User: What surface of the target does this nanobody cover? The target is UPF0102 protein NCTC11190_00252, from Rikenellaceae.

Target sequence: MTGRIDIGMQGEELAAAYLSAWGWSIAARRWRDGTPHGLKTDIDIVALSPDGVYHFVEVKTRTAAPGPDRRPEAAVTPAKAQRMIRAAERYMAAGKLDGEIAIDLIAVVLDGGSETPVIRYYADVAR

Starting nanobody: QVQLVETGGGLVQPGGSLRLSCTASGFTSKVLNSNWVRQAPGKGLEWLSSINDDGDSTLYADSVKGRFTISRDNAKNTLYLQMNSLQPDDTAVYFCAKAWKIRPNEREIYWGQGTQVTVSS

The two are predicted to dock like this:
Amino acid sequence: MTGRIDIGMQGEELAAAYLSAWGWSIAARRWRDGTPHGLKTDIDIVALSPDGVYHFVEVKTRTAAPGPDRRPEAAVTPAKAQRMIRAAERYMAAGKLDGEIAIDLIAVVLDGGSETPVIRYYADVAR
Amino acid sequence: QVQLVETGGGLVQPGGSLRLSCTASGFTSKVLNSNWVRQAPGKGLEWLSSINDDGDSTLYADSVKGRFTISRDNAKNTLYLQMNSLQPDDTAVYFCAKAWKIRPNEREIYWGQGTQVTVSS
């Protein structure tokens, strides 16, 4: 067995491992509202930080991304941010959960000129 | 370039001990936290332990609590994982991962290439 992270591993799993490495609890992955109409995941990862905030995390996986000046915040439009907030509110209501929420983004760059993945975490991207 | 290198893996008998090391280079600013993660054959990544940059706040997964100890040596910029009472299901590749702040809302995380630990008679 090589000493490398398995390159076939999904970016979401790397993101979840990173959040767990911070001591956060992973409350859900690939959460969908219980409606029957689509196969699309509403929320990639729901995590609970030790201070009691529910983080709703979108994971973007990219191969070999160009340029260092790209900012994931520029890719989150106001309309997308609103959809993420609504999904987060549905999660909280469905679980009868109280607490503060945050909308975060994790970018996972595979094969981006390194033998190991690079993870970039962007906190609170909907605000 | 940031580089993380794990060492100290190997073959050990059940009940044995190993100490893993992770040396870091290319870091120019203060690390926020340091972590150990493992991946058993055919399985996903499992977070094991974290230590904050201050060095006095540690967290452990239930599966390793009491057997594994995370520590650091600031003078050597080295992270350690002392693993005691090893069992066959601890067999995995062990990775270190370190995070630091780029900007107030932005973190960047690097992972090492890993070191193999095999627990077998």
């Amino acid at each position: 067995m090589t000493g490398r992270i398995d390159i076939g591993m999904q970016g979401e799993e790397l993101a979840a491992a990173y959040l767990s490495a911070w001591g956060w609890s992973i409350a859900a992955r690939r959460w969908r509202d219980g409606t029957p109409h689509g196969l699309k995941t509403d929320i990639d990862i729901v995590a609970l930080s030790p201070d009691g905030v529910y983080h709703f995390v979108e994971v973007k996986t990219r191969t070999a991304a160009p340029g260092p000046d790209r900012r994931p915040e520029a890719a989150v439009t106001p309309a997308k941010a609103q959809r993420m907030i609504r999904a987060a509110e549905r999660y909280m209501a469905a679980g009868k959960l109280d607490g503060e929420i945050a909308i975060d983004l994790i970018a996972v760059v595979l094969d981006g000129g390194s033998e190991t993945p690079v993870i970039r975490y962007y906190a609170d991207v909907a605000r | 370039q940031v580089q993380l290198v794990e060492t100290g893996g190997g073959l050990v008998q059940p009940g044995g001990s190993l100490r893993l090391s992770c040396t870091a280079s290319g870091f120019t600013s203060k690390v926020l936290n340091s972590n150990w993660v493992r991946q058993a054959p055919g399985k996903g990544l499992e977070w094991l332990s974290s230590i904050n940059d201050d060095g006095d706040s540690t967290l452990y997964a239930d599966s390793v609590k009491g057997r594994f100890t995370i520590s650091r040596d600031n003078a050597k910029n080295t992270l350690y994982l002392q693993m005691n009472s090893l069992q066959p299901d601890d067999t995995a590749v062990y990775f270190c991962a370190k995070a630091w702040k780029i900007r107030p809302n932005e973190r960047e995380i690097y992972w090492g290439q890993g070191t193999q630990v095999t627990v077998s008679s």

Advisor: It covers the target's N-terminal loop, a helix running through Tyr18, Ala21 and Trp22, and a strand from Val118 to Tyr122. The binder's CDR3 pairs with that strand, while its framework lies against the helix and loop. Numbering is sequential along each chain, with no antibody scheme. All structures and outcomes here are computed, not measured.

User: What does the first trial, Ser50Asp in CDR2, do?

Advisor: Predicted binding is reduced. Ser50 hydrogen-bonds to the backbone of target Ala21. Aspartate may be a poor partner for that backbone, but the variant cannot be placed reliably. The starting design remains the baseline, the best design so far.

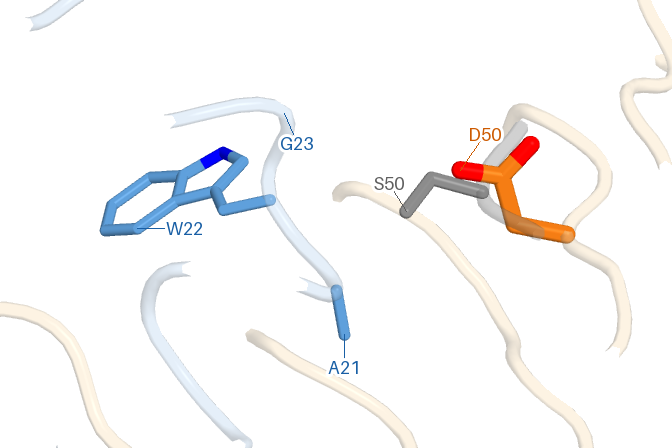
Ser50Asp near target Ala21, Trp22 and Gly23, with the old side chain gray, the new one orange and target residues blue. Each close-up shows one of several predicted models, with close polar atoms joined by dashes; the description keeps to bonds found in a majority of the models.

User: What about Ser50Ala and Leu59Asp in CDR2, with Ala99Asp in CDR3?

Advisor: The modelled interface deteriorates, and its geometry is uncertain. Alanine lacks serine's hydrogen-bonding hydroxyl, and charges replace side chains that graze target Gly23, Tyr18 and Trp22. Any of these replacements could be responsible.

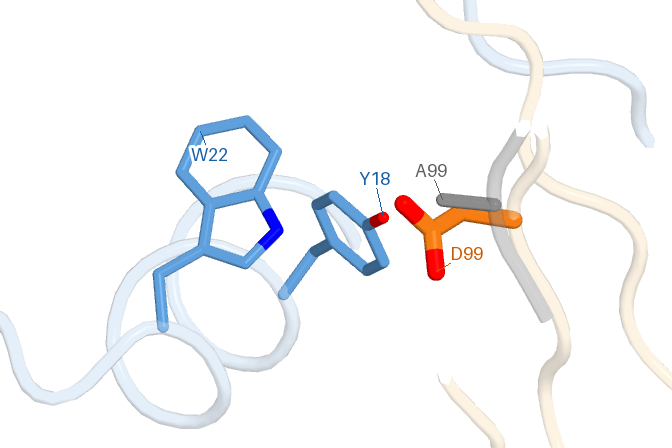
Ala99Asp beside target Tyr18 and Trp22.

User: And Asn33Met in CDR1, with Glu106Met and Ile109Val in CDR3?

Advisor: Predicted binding is essentially unchanged, so the baseline stays. Originally, Asn33 brushes target Trp22, Glu106 hydrogen-bonds to target Tyr122, and Ile109 rests against target Tyr18 and Ile119. No dependable structure shows what their replacements do.

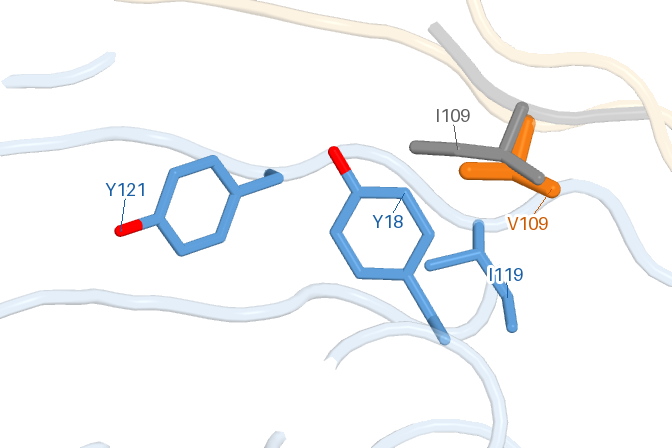
Ile109Val with target Tyr18, Ile119 and Tyr121.

User: How does Asn35Ile in CDR1 fare?

Advisor: It is predicted to bind about equally well and is not kept. Isoleucine meets target Ala21 as asparagine does, and a new contact between binder Asn105 and target Ala123 brings no evident benefit.

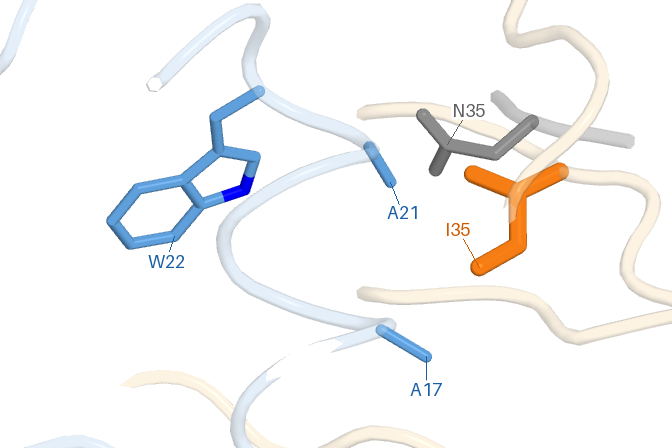
Asn35Ile near target Ala17, Ala21 and Trp22.

User: What happens with Ser50Met?

Advisor: It is predicted to weaken binding. The new arrangement is unclear, but aspartate, alanine and methionine all remove the hydroxyl, which suggests that serine's hydrogen bond to target Ala21 matters.

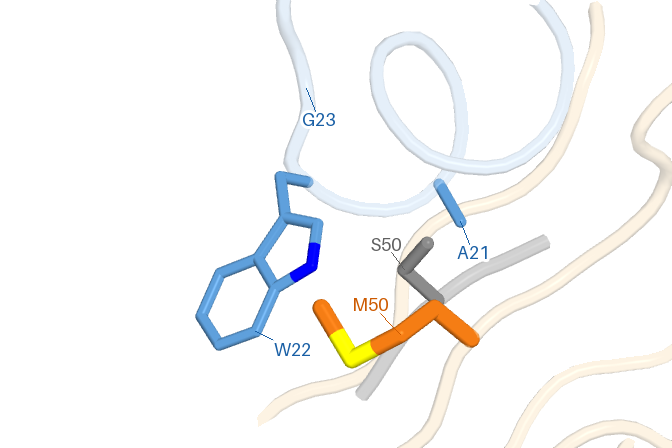
Ser50Met beside target Ala21, Trp22 and Gly23.

User: What about Asn105Phe, Glu108Thr and Ile109Val, all in CDR3?

Advisor: This design is predicted to bind worse. In the baseline, Asn105 and Ile109 make backbone hydrogen bonds with target Ala123 and Ile119, and Glu108 forms a salt bridge with target Arg120. Losing that negative charge is a plausible cost, though the replacements are not separated and the new contacts are uncertain.

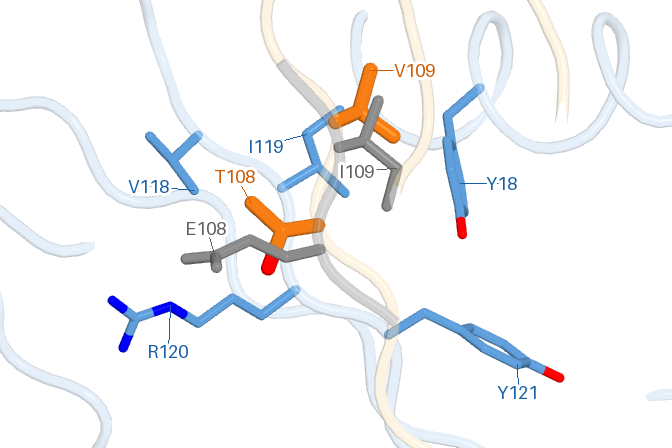
Ile109Val and Glu108Thr with target Tyr18 and Val118 through Tyr121.

User: And Asn33Phe with Tyr110His in CDR3?

Advisor: Predicted binding holds about level, and neither is kept. Phe33 lies more fully against target Trp22 than asparagine does, while His110 retains little of tyrosine's contact with target Val118. The effects may cancel.

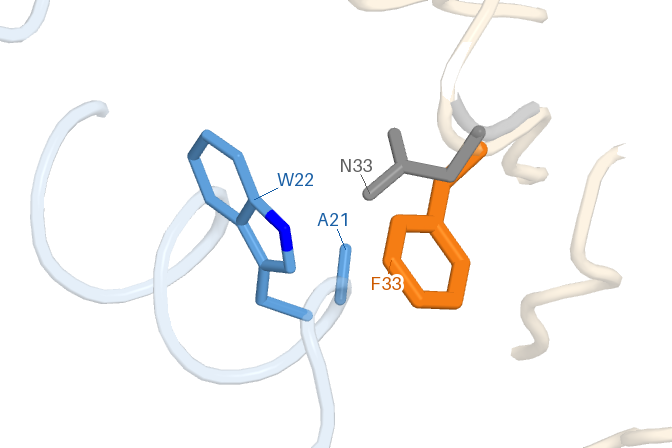
Asn33Phe near target Ala21 and Trp22.

User: What does Glu106Leu do alone?

Advisor: Predicted binding is greatly improved, and this becomes the baseline. Leucine gives up the hydrogen bond to target Tyr122 but nestles against both that ring and target Arg120. The ring and arginine's hydrocarbon stem probably favor a nonpolar neighbor. Methionine here brings no gain in the earlier combination, so shape or the accompanying replacements may also count.

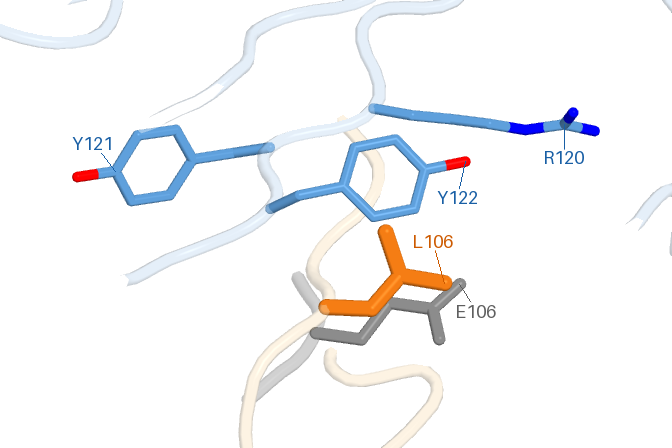
Glu106Leu with target Arg120, Tyr121 and Tyr122.

User: How about Tyr110Leu?

Advisor: The modelled interface deteriorates. Tyr110 reaches target Ser114 and Val118, whereas leucine finds no lasting contact, perhaps because it is shorter. Binder Leu45 also loses its backbone hydrogen bond to target Glu13.

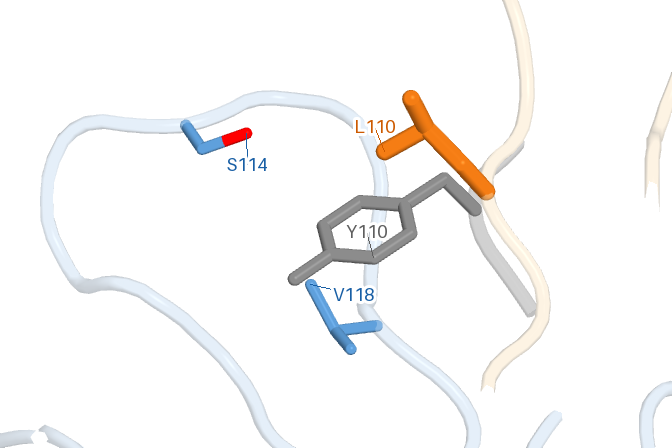
Tyr110Leu near target Ser114 and Val118.

User: What follows from Asn33Leu, Ala99Glu and Leu106Glu?

Advisor: Predicted binding is sharply reduced, with no trustworthy placement. Restoring glutamate undoes the favorable leucine beside target Arg120 and Tyr122. A charge at binder position 99, near target Tyr18 and Trp22, may add to the cost, as may replacing Asn33, which also contacts that tryptophan.

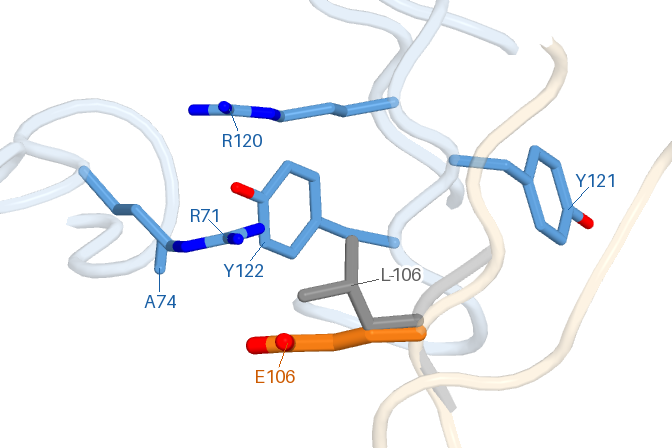
Leu106Glu with target Arg71, Ala74 and Arg120 through Tyr122.

User: And Leu106Gly with Ile109Tyr?

Advisor: The pair is predicted to weaken binding severely. Glycine removes the side chain covering target Arg120 and Tyr122, and tyrosine may be too bulky for isoleucine's place against target Tyr18 and Ile119. Both are inferences, since the structure is uncertain.

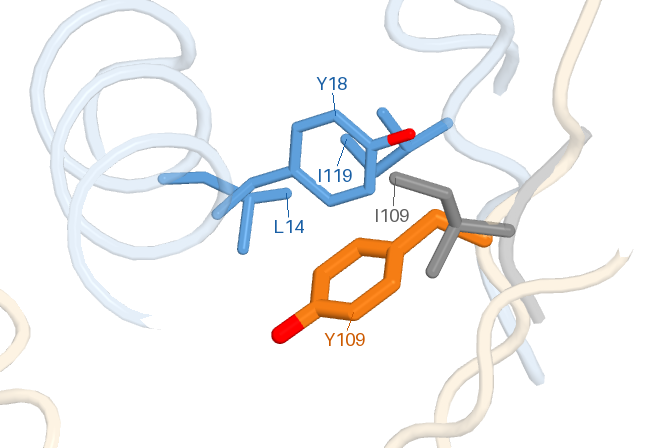
Ile109Tyr near target Leu14, Tyr18 and Ile119.

User: What about Ala99Ile with Ile109Met?

Advisor: The modelled interface improves greatly, and both join the baseline. Ile99 presses against target Tyr18 and Trp22, which alanine only grazes. Met109 preserves the packing against target Tyr18 and Ile119 and the backbone bond to the latter, while binder Asn33 gains a hydrogen bond to target Ala21. Fuller nonpolar coverage of the rings may explain the gain, but neither replacement can be credited alone.

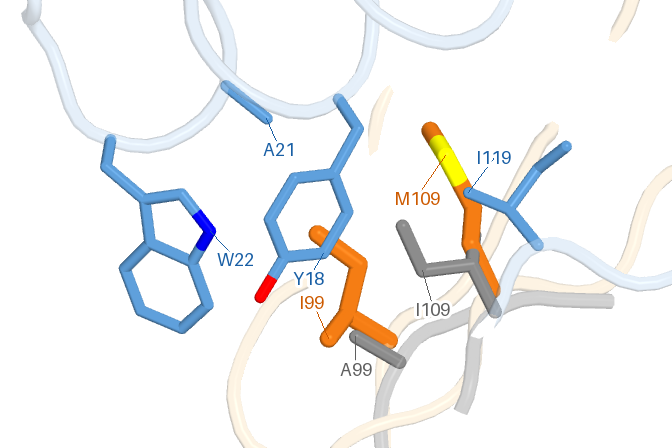
Ile109Met and Ala99Ile with target Tyr18, Ala21, Trp22 and Ile119.

User: How does Leu59Asn fare with Arg107Leu in CDR3?

Advisor: The design is predicted to bind far worse. Asn59 loses leucine's faint contacts with target Ala21 through Gly23, and binder Leu45 loses its hydrogen bond to target Glu13. Yet Leu107 keeps arginine's contact with target Trp22 and backbone bond to target Tyr121, and even adds packing. The contacts do not readily explain so large a drop.

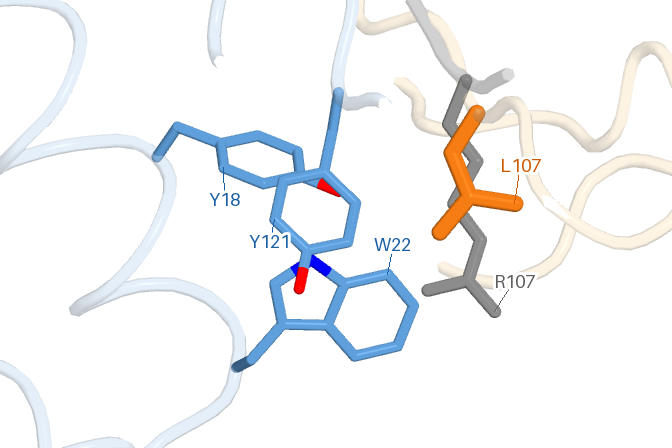
Arg107Leu beside target Tyr18, Trp22 and Tyr121.

User: What do Glu108Phe and Met109Phe do together?

Advisor: Predicted binding is much reduced, and the binder's position is unresolved. Phe108 cannot form the salt bridge to target Arg120, and Phe109, like tyrosine earlier, may crowd target Tyr18 and Ile119.

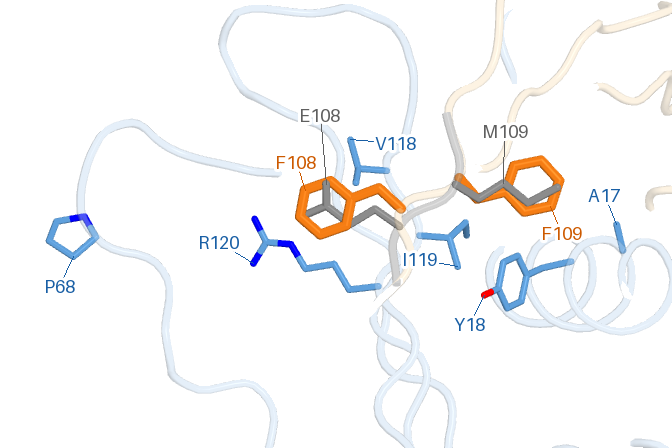
Met109Phe and Glu108Phe near target Tyr18, Val118, Ile119 and Arg120.

User: And Arg103Ser in CDR3 with Glu108Leu?

Advisor: They are predicted to weaken binding. Ser103 loses a glancing contact with target Pro68. Leu108 still touches target Arg120, but loses the salt bridge and the contact with target Val118, again suggesting that an acid suits this position.

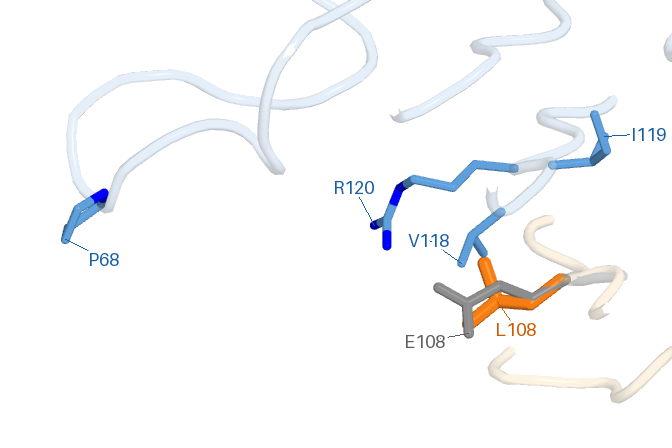
Glu108Leu with target Pro68 and Val118 through Arg120.

User: What does Asn35Phe do?

Advisor: Predicted binding is about unchanged, so the baseline stands. Asparagine only skims target Ala21 here, while phenylalanine lies against both it and target Ala17. Added contact does not always bring a predicted gain.

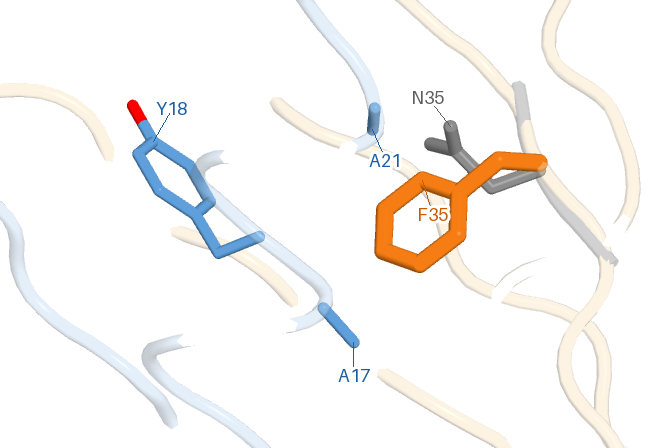
Asn35Phe beside target Ala17, Tyr18 and Ala21.

User: What about Lys101Pro, Arg107Asn and Glu108Asp in CDR3?

Advisor: They are predicted to strengthen binding, and all are kept. Asn107 trades arginine's contact with target Trp22 for packing and a hydrogen bond with target Tyr18, retaining the backbone bond to target Tyr121. Asp108 preserves the salt bridge, though binder Asn33 loses its packing against target Trp22. Neither residue at binder position 101 steadily touches the target, but proline might stiffen the loop. The trial does not separate these contributions.

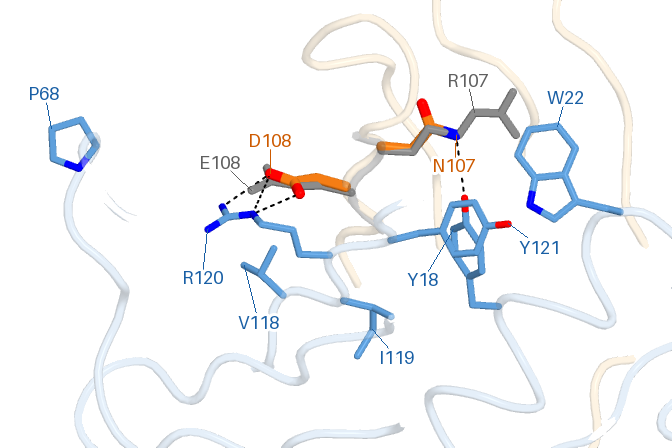
Arg107Asn and Glu108Asp with target Tyr18, Trp22, Arg120 and Tyr121.

User: Which design is best overall?

Advisor: The one carrying Ala99Ile, Lys101Pro, Glu106Leu, Arg107Asn, Glu108Asp and Ile109Met. It is predicted to bind far better than the start, with a confidently modelled interface.

Final sequence: QVQLVETGGGLVQPGGSLRLSCTASGFTSKVLNSNWVRQAPGKGLEWLSSINDDGDSTLYADSVKGRFTISRDNAKNTLYLQMNSLQPDDTAVYFCAKIWPIRPNLNDMYWGQGTQVTVSS

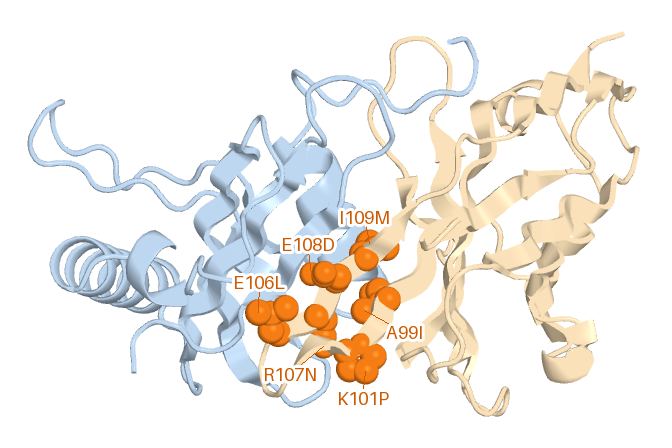
The whole final complex, with the target pale blue, the binder pale orange and side chains that differ from the start as orange spheres.

User: So what does this target want from a binder?

Advisor: The predictions favor a CDR3 whose backbone at positions 105, 107 and 109 pairs with target Ala123, Tyr121 and Ile119. On one side, they favor binder Leu106 against target Arg120 and Tyr122, the only gain traced to a single replacement, and an acid at binder position 108 for Arg120. On the other, they favor aliphatic side chains at binder positions 99 and 109 around target Tyr18, with binder Asn107 supplying a hydrogen bond.

They also favor keeping binder Ser50 for the backbone of target Ala21 and binder Tyr110 for target Val118. The binder's framework residues Leu45, Trp47, Phe95 and Trp111 cover the helix and N-terminal loop, though no trial varies them. Extra nonpolar bulk at binder positions 33 and 35 shows no clear benefit.

The predictions argue against an acid at binder position 99, glutamate or glycine at 106, leucine at 107, an uncharged residue at 108 and an aromatic ring at 109, although most of these warnings rest on combined replacements.